Client: The target is a bacterial acetyltransferase, a ribosomal protein N-acetylase, with this sequence: MAEIETARLRLRPYTLDDVDKLSVILSNPEVMKYSPRGVIPKGKEKQVTREILEYFIEHWEKYGFGVWAVIEKTSRKLIGHCGLNCLPNTPDIEVIYRFDQNYWNQGIATEAAKAAINYGFESAKLYKIVAIASPKHIASRRVMEKAGLVYEKDAHFYKTDVVYYSILRENWQPDYF

The starting minibinder is: SDIEFDDFPEDDQKLIRKLKKELKSGKRTPEEAMDAVLDYVDENGSDDSSLYLFYIMKALGEDLPGVNKVYLRFWLIF

A model of the two together, with the target as the first chain:
């Protein structure tokens, strides 16, 4: 699996040793506010987080791209994740990102998303990258826009209305991050 | 921390058996089964609806791993 360095971040493979730290991040209701069914059920946080990590690890093995653990370089702290995920039952590849609340509004999600998109186009040879979010998740939509994605359409997924943003490889301009 | 299938109310057990049969025969996809469970939980759930959904989906997915992957996507999306 590839590692990526940016100005502030190291994107590394997840391991199952990350369960405890990631489960704390995913247990925060504000972090999960815009997920279709909200937070992970109380008492199930570590079990579900372990299954999520197993999914991310398997995705990397199967496709040669996936979701990275994101480490802040100076503190060496796991602060969230960002990467590329196959949308089920479609040919679409989405960029996803989720971060500890203490790291919001610092340009970190944009920095990570740009790095993931660059990997998707340069290394994984993708032609299109998409992102979806609740229409109400304004901060996530701003990250999409700053990373170069453009609103394409409204969509509906698992009984949830979403906005659908995309970028084509032919319109993508490599950037330093 | 785990609950057993026999601990579910009879109506829940009936739903789970029906959906397992339809999934195994290919008459219903994992995504369609998820939609059916969501409708059922919304009609029959209470303040603990996300834990109730969790238990139903785990019982349904015990020998149907595609169902578990669909369920995890609630927390991967966005």
């Amino acid at each position: 699996m590839a590692e990526i360095e940016t100005a502030r971040l190291r994107l590394r493979p997840y391991t199952l040793d990350d369960v405890d730290k990631l489960s704390v991040i995913l247990s925060n209701p504000e972090v999960m506010k815009y997920s279709p069914r909200g937070v992970i059920p109380k008492g199930k946080e570590k079990q579900v987080t372990r299954e999520i990590l197993e999914y991310f690890i398997e995705h990397w093995e199967k496709y040669g791209f996936g979701v990275w653990a994101v480490i802040e370089k100076t503190s060496r702290k796991l602060i969230g994740h960002c990467g590329l995920n196959c949308l089920p039952n479609t040919p679409d590849i989405e960029v996803i990102y989720r971060f500890d609340q203490n790291y919001w509004n610092q340009g970190i999600a944009t920095e990570a998303a740009k790095a993931a998109i660059n990997y998707g186009f340069e290394s994984a040879k993708l032609y299109k990258i998409v992102a979806i979010a609740s229409p109400k998740h304004i901060a996530s939509r701003r990250v999409m826009e700053k990373a170069g994605l453009v609103y394409e359409k409204d969509a509906h997924f698992y009984k949830t209305d979403v906005v659908y943003y995309s970028i084509l490889r032919e319109n993508w301009q490599p950037d330093y991050f | 921390s785990d609950i057993e299938f026999d601990d579910f109310p009879e109506d829940d057990q009936k739903l789970i058996r029906k959906l397992k049969k339809e999934l195994k025969s290919g008459k219903r996809t994992p995504e369609e089964a998820m939609d059916a469970v969501l409708d059922y939980v919304d009609e029959n759930g209470s303040d603990d609806s996300s834990l109730y959904l969790f238990y139903i989906m785990k019982a349904l997915g015990e020998d149907l791993p595609g169902v578990n992957k669909v369920y995890l996507r609630f927390w991967l999306i966005f």

Consultant: All structures and binding effects here are computed estimates, and none has been tested by experiment.

Client: What does the first round, Met34Phe/Trp75Glu, do to the binder?

Consultant: Predicted affinity decreases, so the starting design remains the parent, the one to build on. Binder Trp75, in helix 4, lies against target Met32, Ile40, Pro41 and Val48 and hydrogen-bonds to the Gly38 backbone. Binder Met34, in helix 2, has no lasting contact. The variant cannot be placed reliably. A charge probably suits the greasy surroundings of position 75 poorly, though either mutation could be responsible.

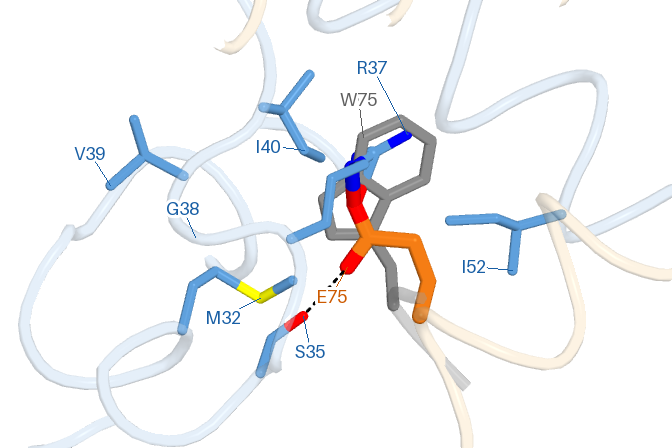
Trp75Glu is shown with the old side chain gray, the new one orange, and target residues including Met32, Gly38 and Ile40 blue. Only one of the repeated predictions is pictured each time, with dashes for its possible hydrogen bonds; only those that persist from model to model count as bonds in the text.

Client: What about Val70Leu/Leu72Lys, both in helix 4?

Consultant: It comes out behind in the prediction and is dropped. In the parent, Val70 touches target Tyr158, and Leu72 rests on target Glu51. Lysine might seem a natural partner for that glutamate, but the variant has no dependable pose, so the cause stays unclear.

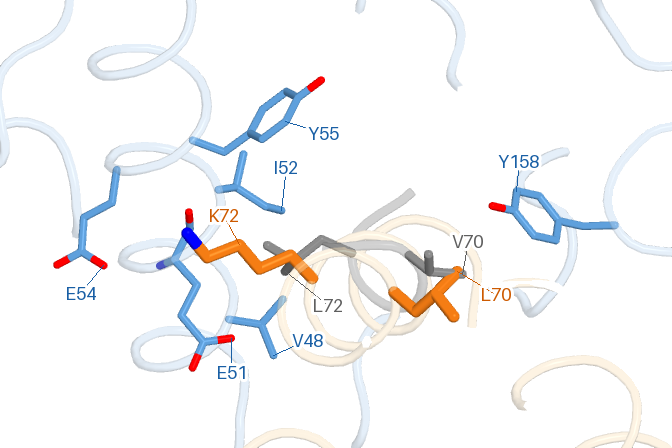
Val70Leu/Leu72Lys is overlaid on the parent's pose, near target Glu51, Tyr55 and Tyr158.

Client: How does Phe54Tyr/Ile77Ser fare?

Consultant: Predicted affinity increases, making this the new parent. In helix 3, Tyr54 keeps the ring's contacts with target Pro41, Lys44 and Val48 and adds a hydrogen bond to Gln47. In the binder's tail, Ser77 gives up packing against target Ile132, keeps the backbone bond to Arg98 and gains a hydrogen bond to Glu94. Both new hydroxyls find polar partners, so either may help.

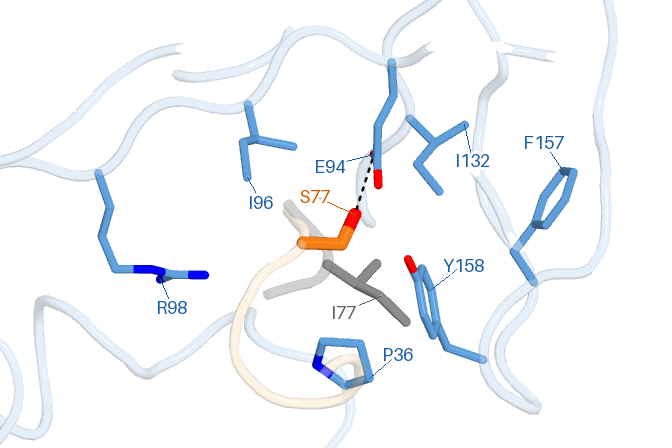
Ile77Ser is shown with target Glu94, Arg98, Ile132 and Tyr158.

Client: And Leu38Trp/Tyr55Ile, in binder helices 2 and 3?

Consultant: The prediction is about level, and the parent stays. Trp38 keeps leucine's contacts with target Arg37 and Lys159 and also reaches Pro36, while Ile55 loses tyrosine's contact with target Lys44. Elsewhere, hydrogen bonds appear and some packing disappears, so gains and losses may cancel.

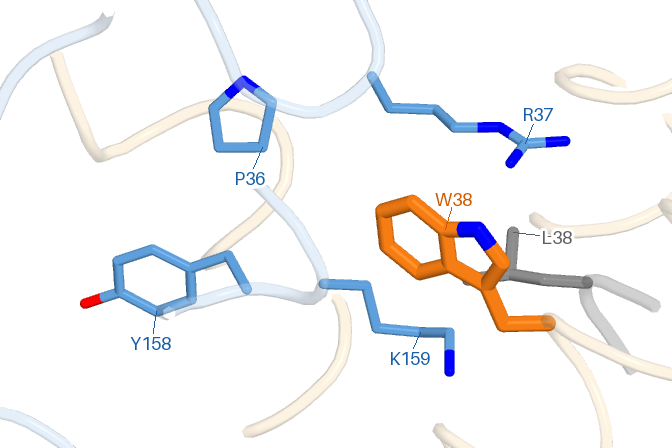
Leu38Trp appears beside target Pro36, Arg37, Tyr158 and Lys159.

Client: What happens with Glu10Lys/Arg73Asn?

Consultant: It comes out far ahead in the prediction, and both mutations carry forward. In helix 4, Arg73 lies against target Tyr55, Pro88 and Tyr158. The shorter Asn73 retains the Pro88 contact and a hydrogen bond to target Tyr55, and adds one to Asn85. A compact, neutral amide seems to fit this polar spot. Binder position 10, in helix 1, makes no stable contact either way, but its charge reversal could still contribute.

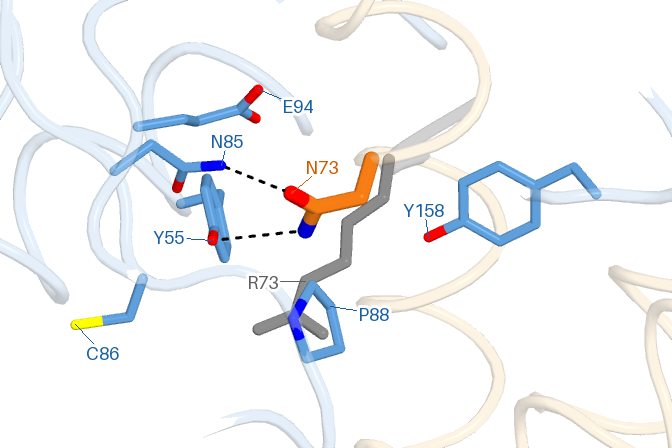
Arg73Asn is shown among target Tyr55, Asn85, Pro88 and Tyr158.

Client: What does Ser49Arg/Lys58Arg do in helix 3?

Consultant: Predicted affinity decreases sharply, and the pair is discarded. Binder Ser49 only grazes target Arg37, whereas Arg49 puts a positive charge beside it, and binder Asp42 loses its salt bridge to that residue. Arg58 preserves lysine's salt bridge with target Glu51, so repulsion at position 49 is the likelier cause.

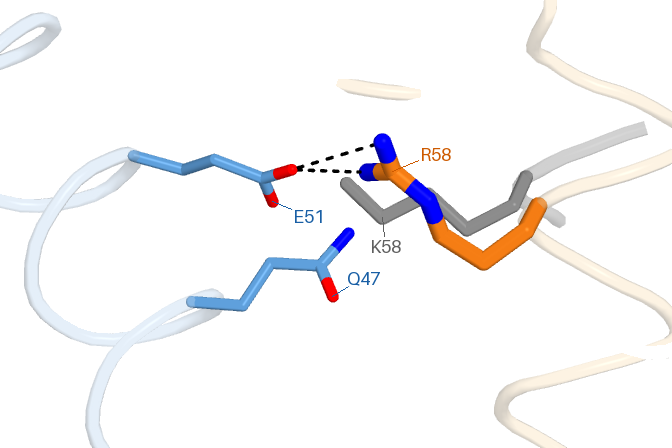
Lys58Arg is drawn with target Gln47 and Glu51.

Client: How about Asp35Val/Ser49Tyr?

Consultant: Predicted affinity is essentially unchanged, so neither is kept. Val35, in helix 2, leans on target Lys159 as aspartate does. Tyr49 packs against target Arg37 and hydrogen-bonds to it. That brings no net gain, but it suggests that arginine's trouble at this position is charge more than bulk.

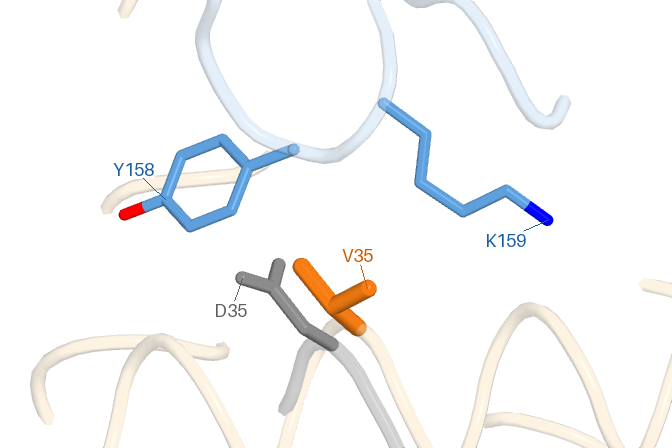
Asp35Val is shown beside target Tyr158 and Lys159.

Client: Where does Glu31Ser/Leu51Ile land?

Consultant: About even in the prediction, leaving the parent in place. In helix 2, Glu31 touches target Pro88 and Asn89; serine lets go of the proline and hydrogen-bonds to the asparagine. In helix 3, Ile51 covers target Pro41 and Lys44 just as leucine does.

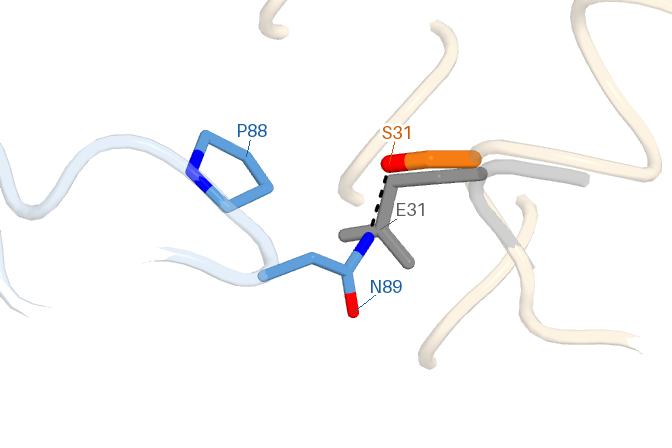
Glu31Ser appears with target Pro88 and Asn89.

Client: What is the result for Met34Arg/Phe74Leu?

Consultant: This round comes out far behind in the prediction and is set aside. In the current parent, Met34 touches target Tyr158, and Phe74, in helix 4, nestles against target Pro36, Arg37 and Tyr158. No trustworthy pose emerges for the variant. Leucine may fail to fill the ring's space, or arginine may disturb the packing at position 34; the two effects cannot be separated.

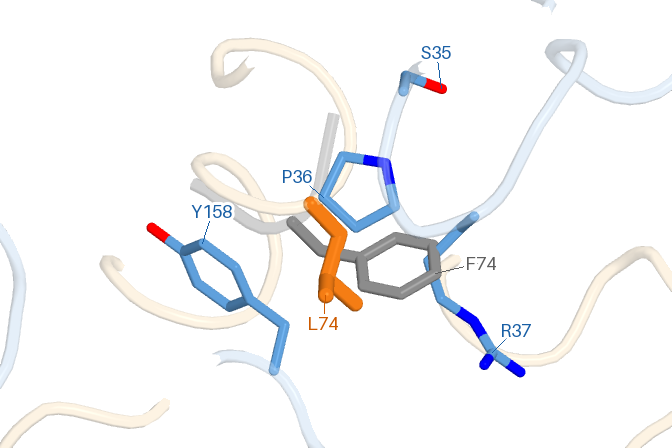
Phe74Leu is shown among target Ser35, Pro36, Arg37 and Tyr158.

Client: And Leu38Ile/Lys58Asp?

Consultant: Predicted affinity decreases, so the parent holds. Binder Lys58 forms a salt bridge with target Glu51, and aspartate replaces that attraction with neighboring negative charges. Ile38 still touches target Lys159 but loses Tyr158. The charge reversal is a plausible cause, perhaps compounded by the thinner packing.

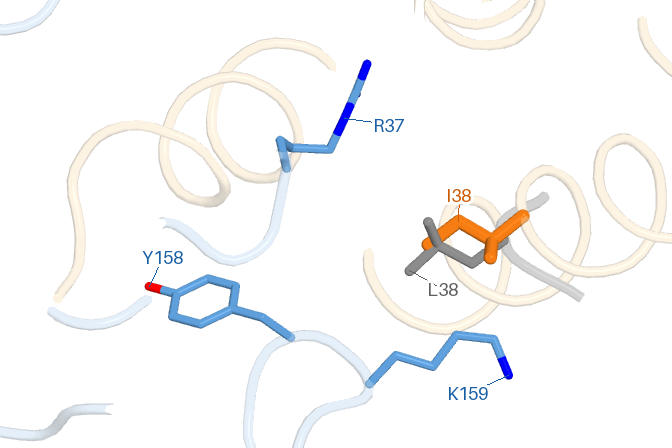
Leu38Ile is drawn near target Arg37, Tyr158 and Lys159.

Client: What comes of Ser50Ala/Trp75Leu?

Consultant: The pair comes out ahead in the prediction and becomes the parent. Binder Trp75 spreads over target Met32, Ser35, Val39, Ile40 and Pro41, whereas Leu75 packs only against Gly38, keeping the backbone bond to Arg98. In helix 3, Ser50 rests on target Pro41, which alanine merely brushes. The contacts do not explain the gain, although binder Asp39 picks up packing with target Lys159, and binder Ser77 with target Tyr158.

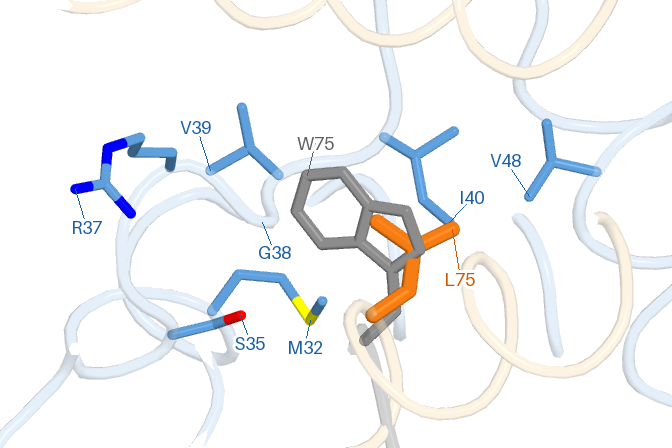
Trp75Leu is shown with target Met32, Ser35, Gly38, Val39 and Ile40.

Client: What about Glu31Ala/Asp35Glu, both in helix 2?

Consultant: Predicted affinity hardly moves, and the mutations are left out. Ala31 largely withdraws from target Asn89, while Glu35 maintains the contact with target Lys159. Together with the serine variant, this suggests that position 31 is permissive.

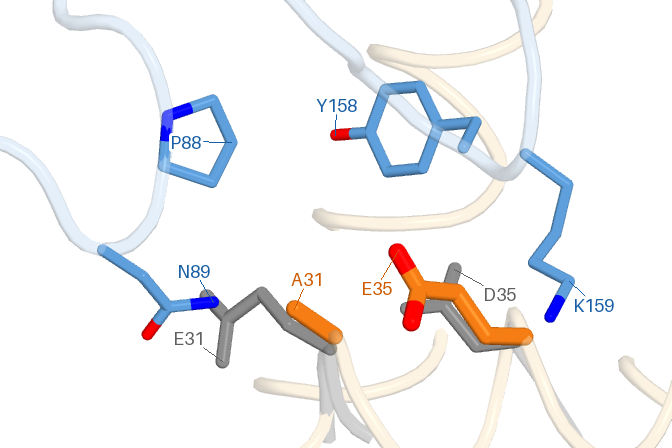
Glu31Ala/Asp35Glu appears with target Pro88, Asn89, Tyr158 and Lys159.

Client: How does Tyr54Lys/Phe78His compare?

Consultant: There is a large decrease in predicted affinity, so the parent is retained. Binder Tyr54 provides packing around target Pro41 and the hydrogen bond to Gln47. Phe78, at the binder's C-terminus, sits among target Pro36, Ile132, Ala133, Tyr158, Thr160 and Val162. The variant's placement is uncertain. More polar side chains probably suit these largely hydrophobic sites poorly, but neither mutation can be blamed alone.

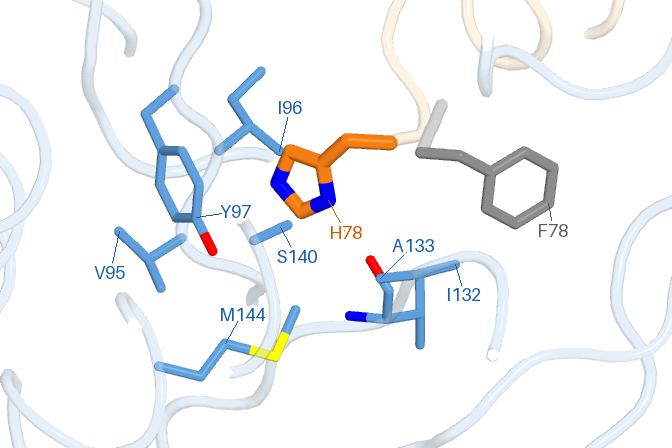
Phe78His is shown near target Ile96, Tyr97, Ile132 and Ala133.

Client: What does Leu23Ile/Ser25Ala do in helix 1?

Consultant: It roughly ties with the parent in the prediction and is not adopted. Neither position holds a contact with the target, before or after. Hydrogen bonds from binder Asn68 to target Glu51 and from the binder's Leu75 backbone to target Arg98 drop out, at no evident cost.

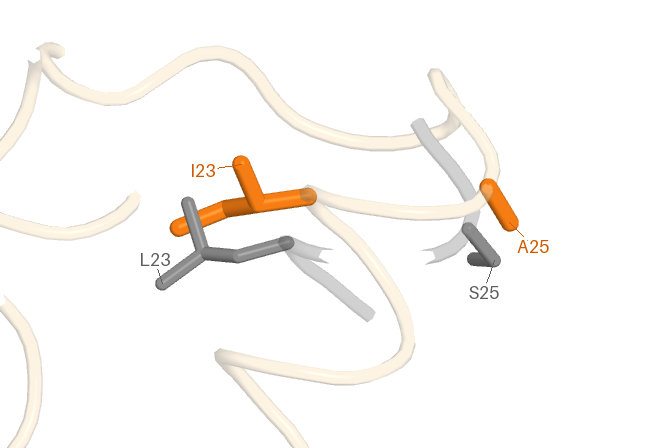
Leu23Ile/Ser25Ala is shown with no target residue near enough to draw.

Client: And Asp35Phe/Leu51Tyr?

Consultant: That comes out behind in the prediction and is not carried forward. Phe35 keeps the contact with target Lys159 and adds Tyr158, but binder Leu38 and Asp39 lose packing on that same patch. Tyr51 only skims target Pro41, where leucine covers both Pro41 and Lys44. The larger rings may displace more useful contacts than they supply.

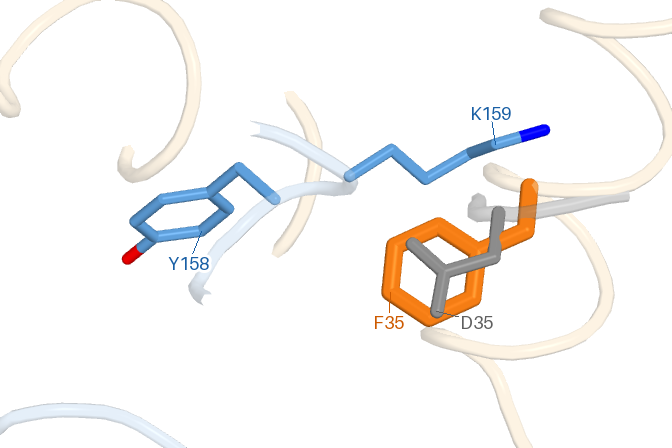
Asp35Phe is drawn beside target Tyr158 and Lys159.

Client: Which design is best overall?

Consultant: The one carrying Glu10Lys/Ser50Ala/Phe54Tyr/Arg73Asn/Trp75Leu/Ile77Ser. It comes out far ahead of the start in the prediction, with a confidently modeled interface. Its sequence is: SDIEFDDFPKDDQKLIRKLKKELKSGKRTPEEAMDAVLDYVDENGSDDSALYLYYIMKALGEDLPGVNKVYLNFLLSF

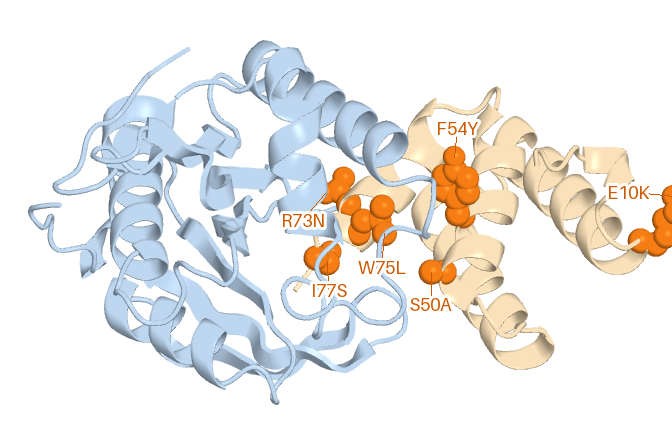
The whole final complex shows the target in pale blue, the binder in pale orange, and side chains that differ from the start as orange spheres.

Client: What does this target want from a binder?

Consultant: The predictions favor a hydrophobic center on binder helix 4 and the tail: Phe74 against target Pro36 and Tyr158, Leu76 against target Ile52, Tyr55 and Phe56, and Phe78 beside target Ile132 and Val162. Leucine is enough at binder position 75. Around this center, they favor neutral polar groups, with Asn73 bonding to target Tyr55 and Asn85, Tyr54 bonding to target Gln47, and a small Ser77 whose backbone meets target Arg98.

On helices 2 and 3, they favor leucines at 38 and 51 and complementary charges: binder Asp39, Asp42 and Lys58 opposite target Lys159, Arg37 and Glu51, respectively. They disfavor a positive charge beside target Arg37, a negative one beside target Glu51 or at binder position 75, and pairs that replace the ring at 54 with lysine, at 74 with leucine or at 78 with histidine. Because the mutations come in pairs, and some of these positions never vary, each individual preference remains an inference.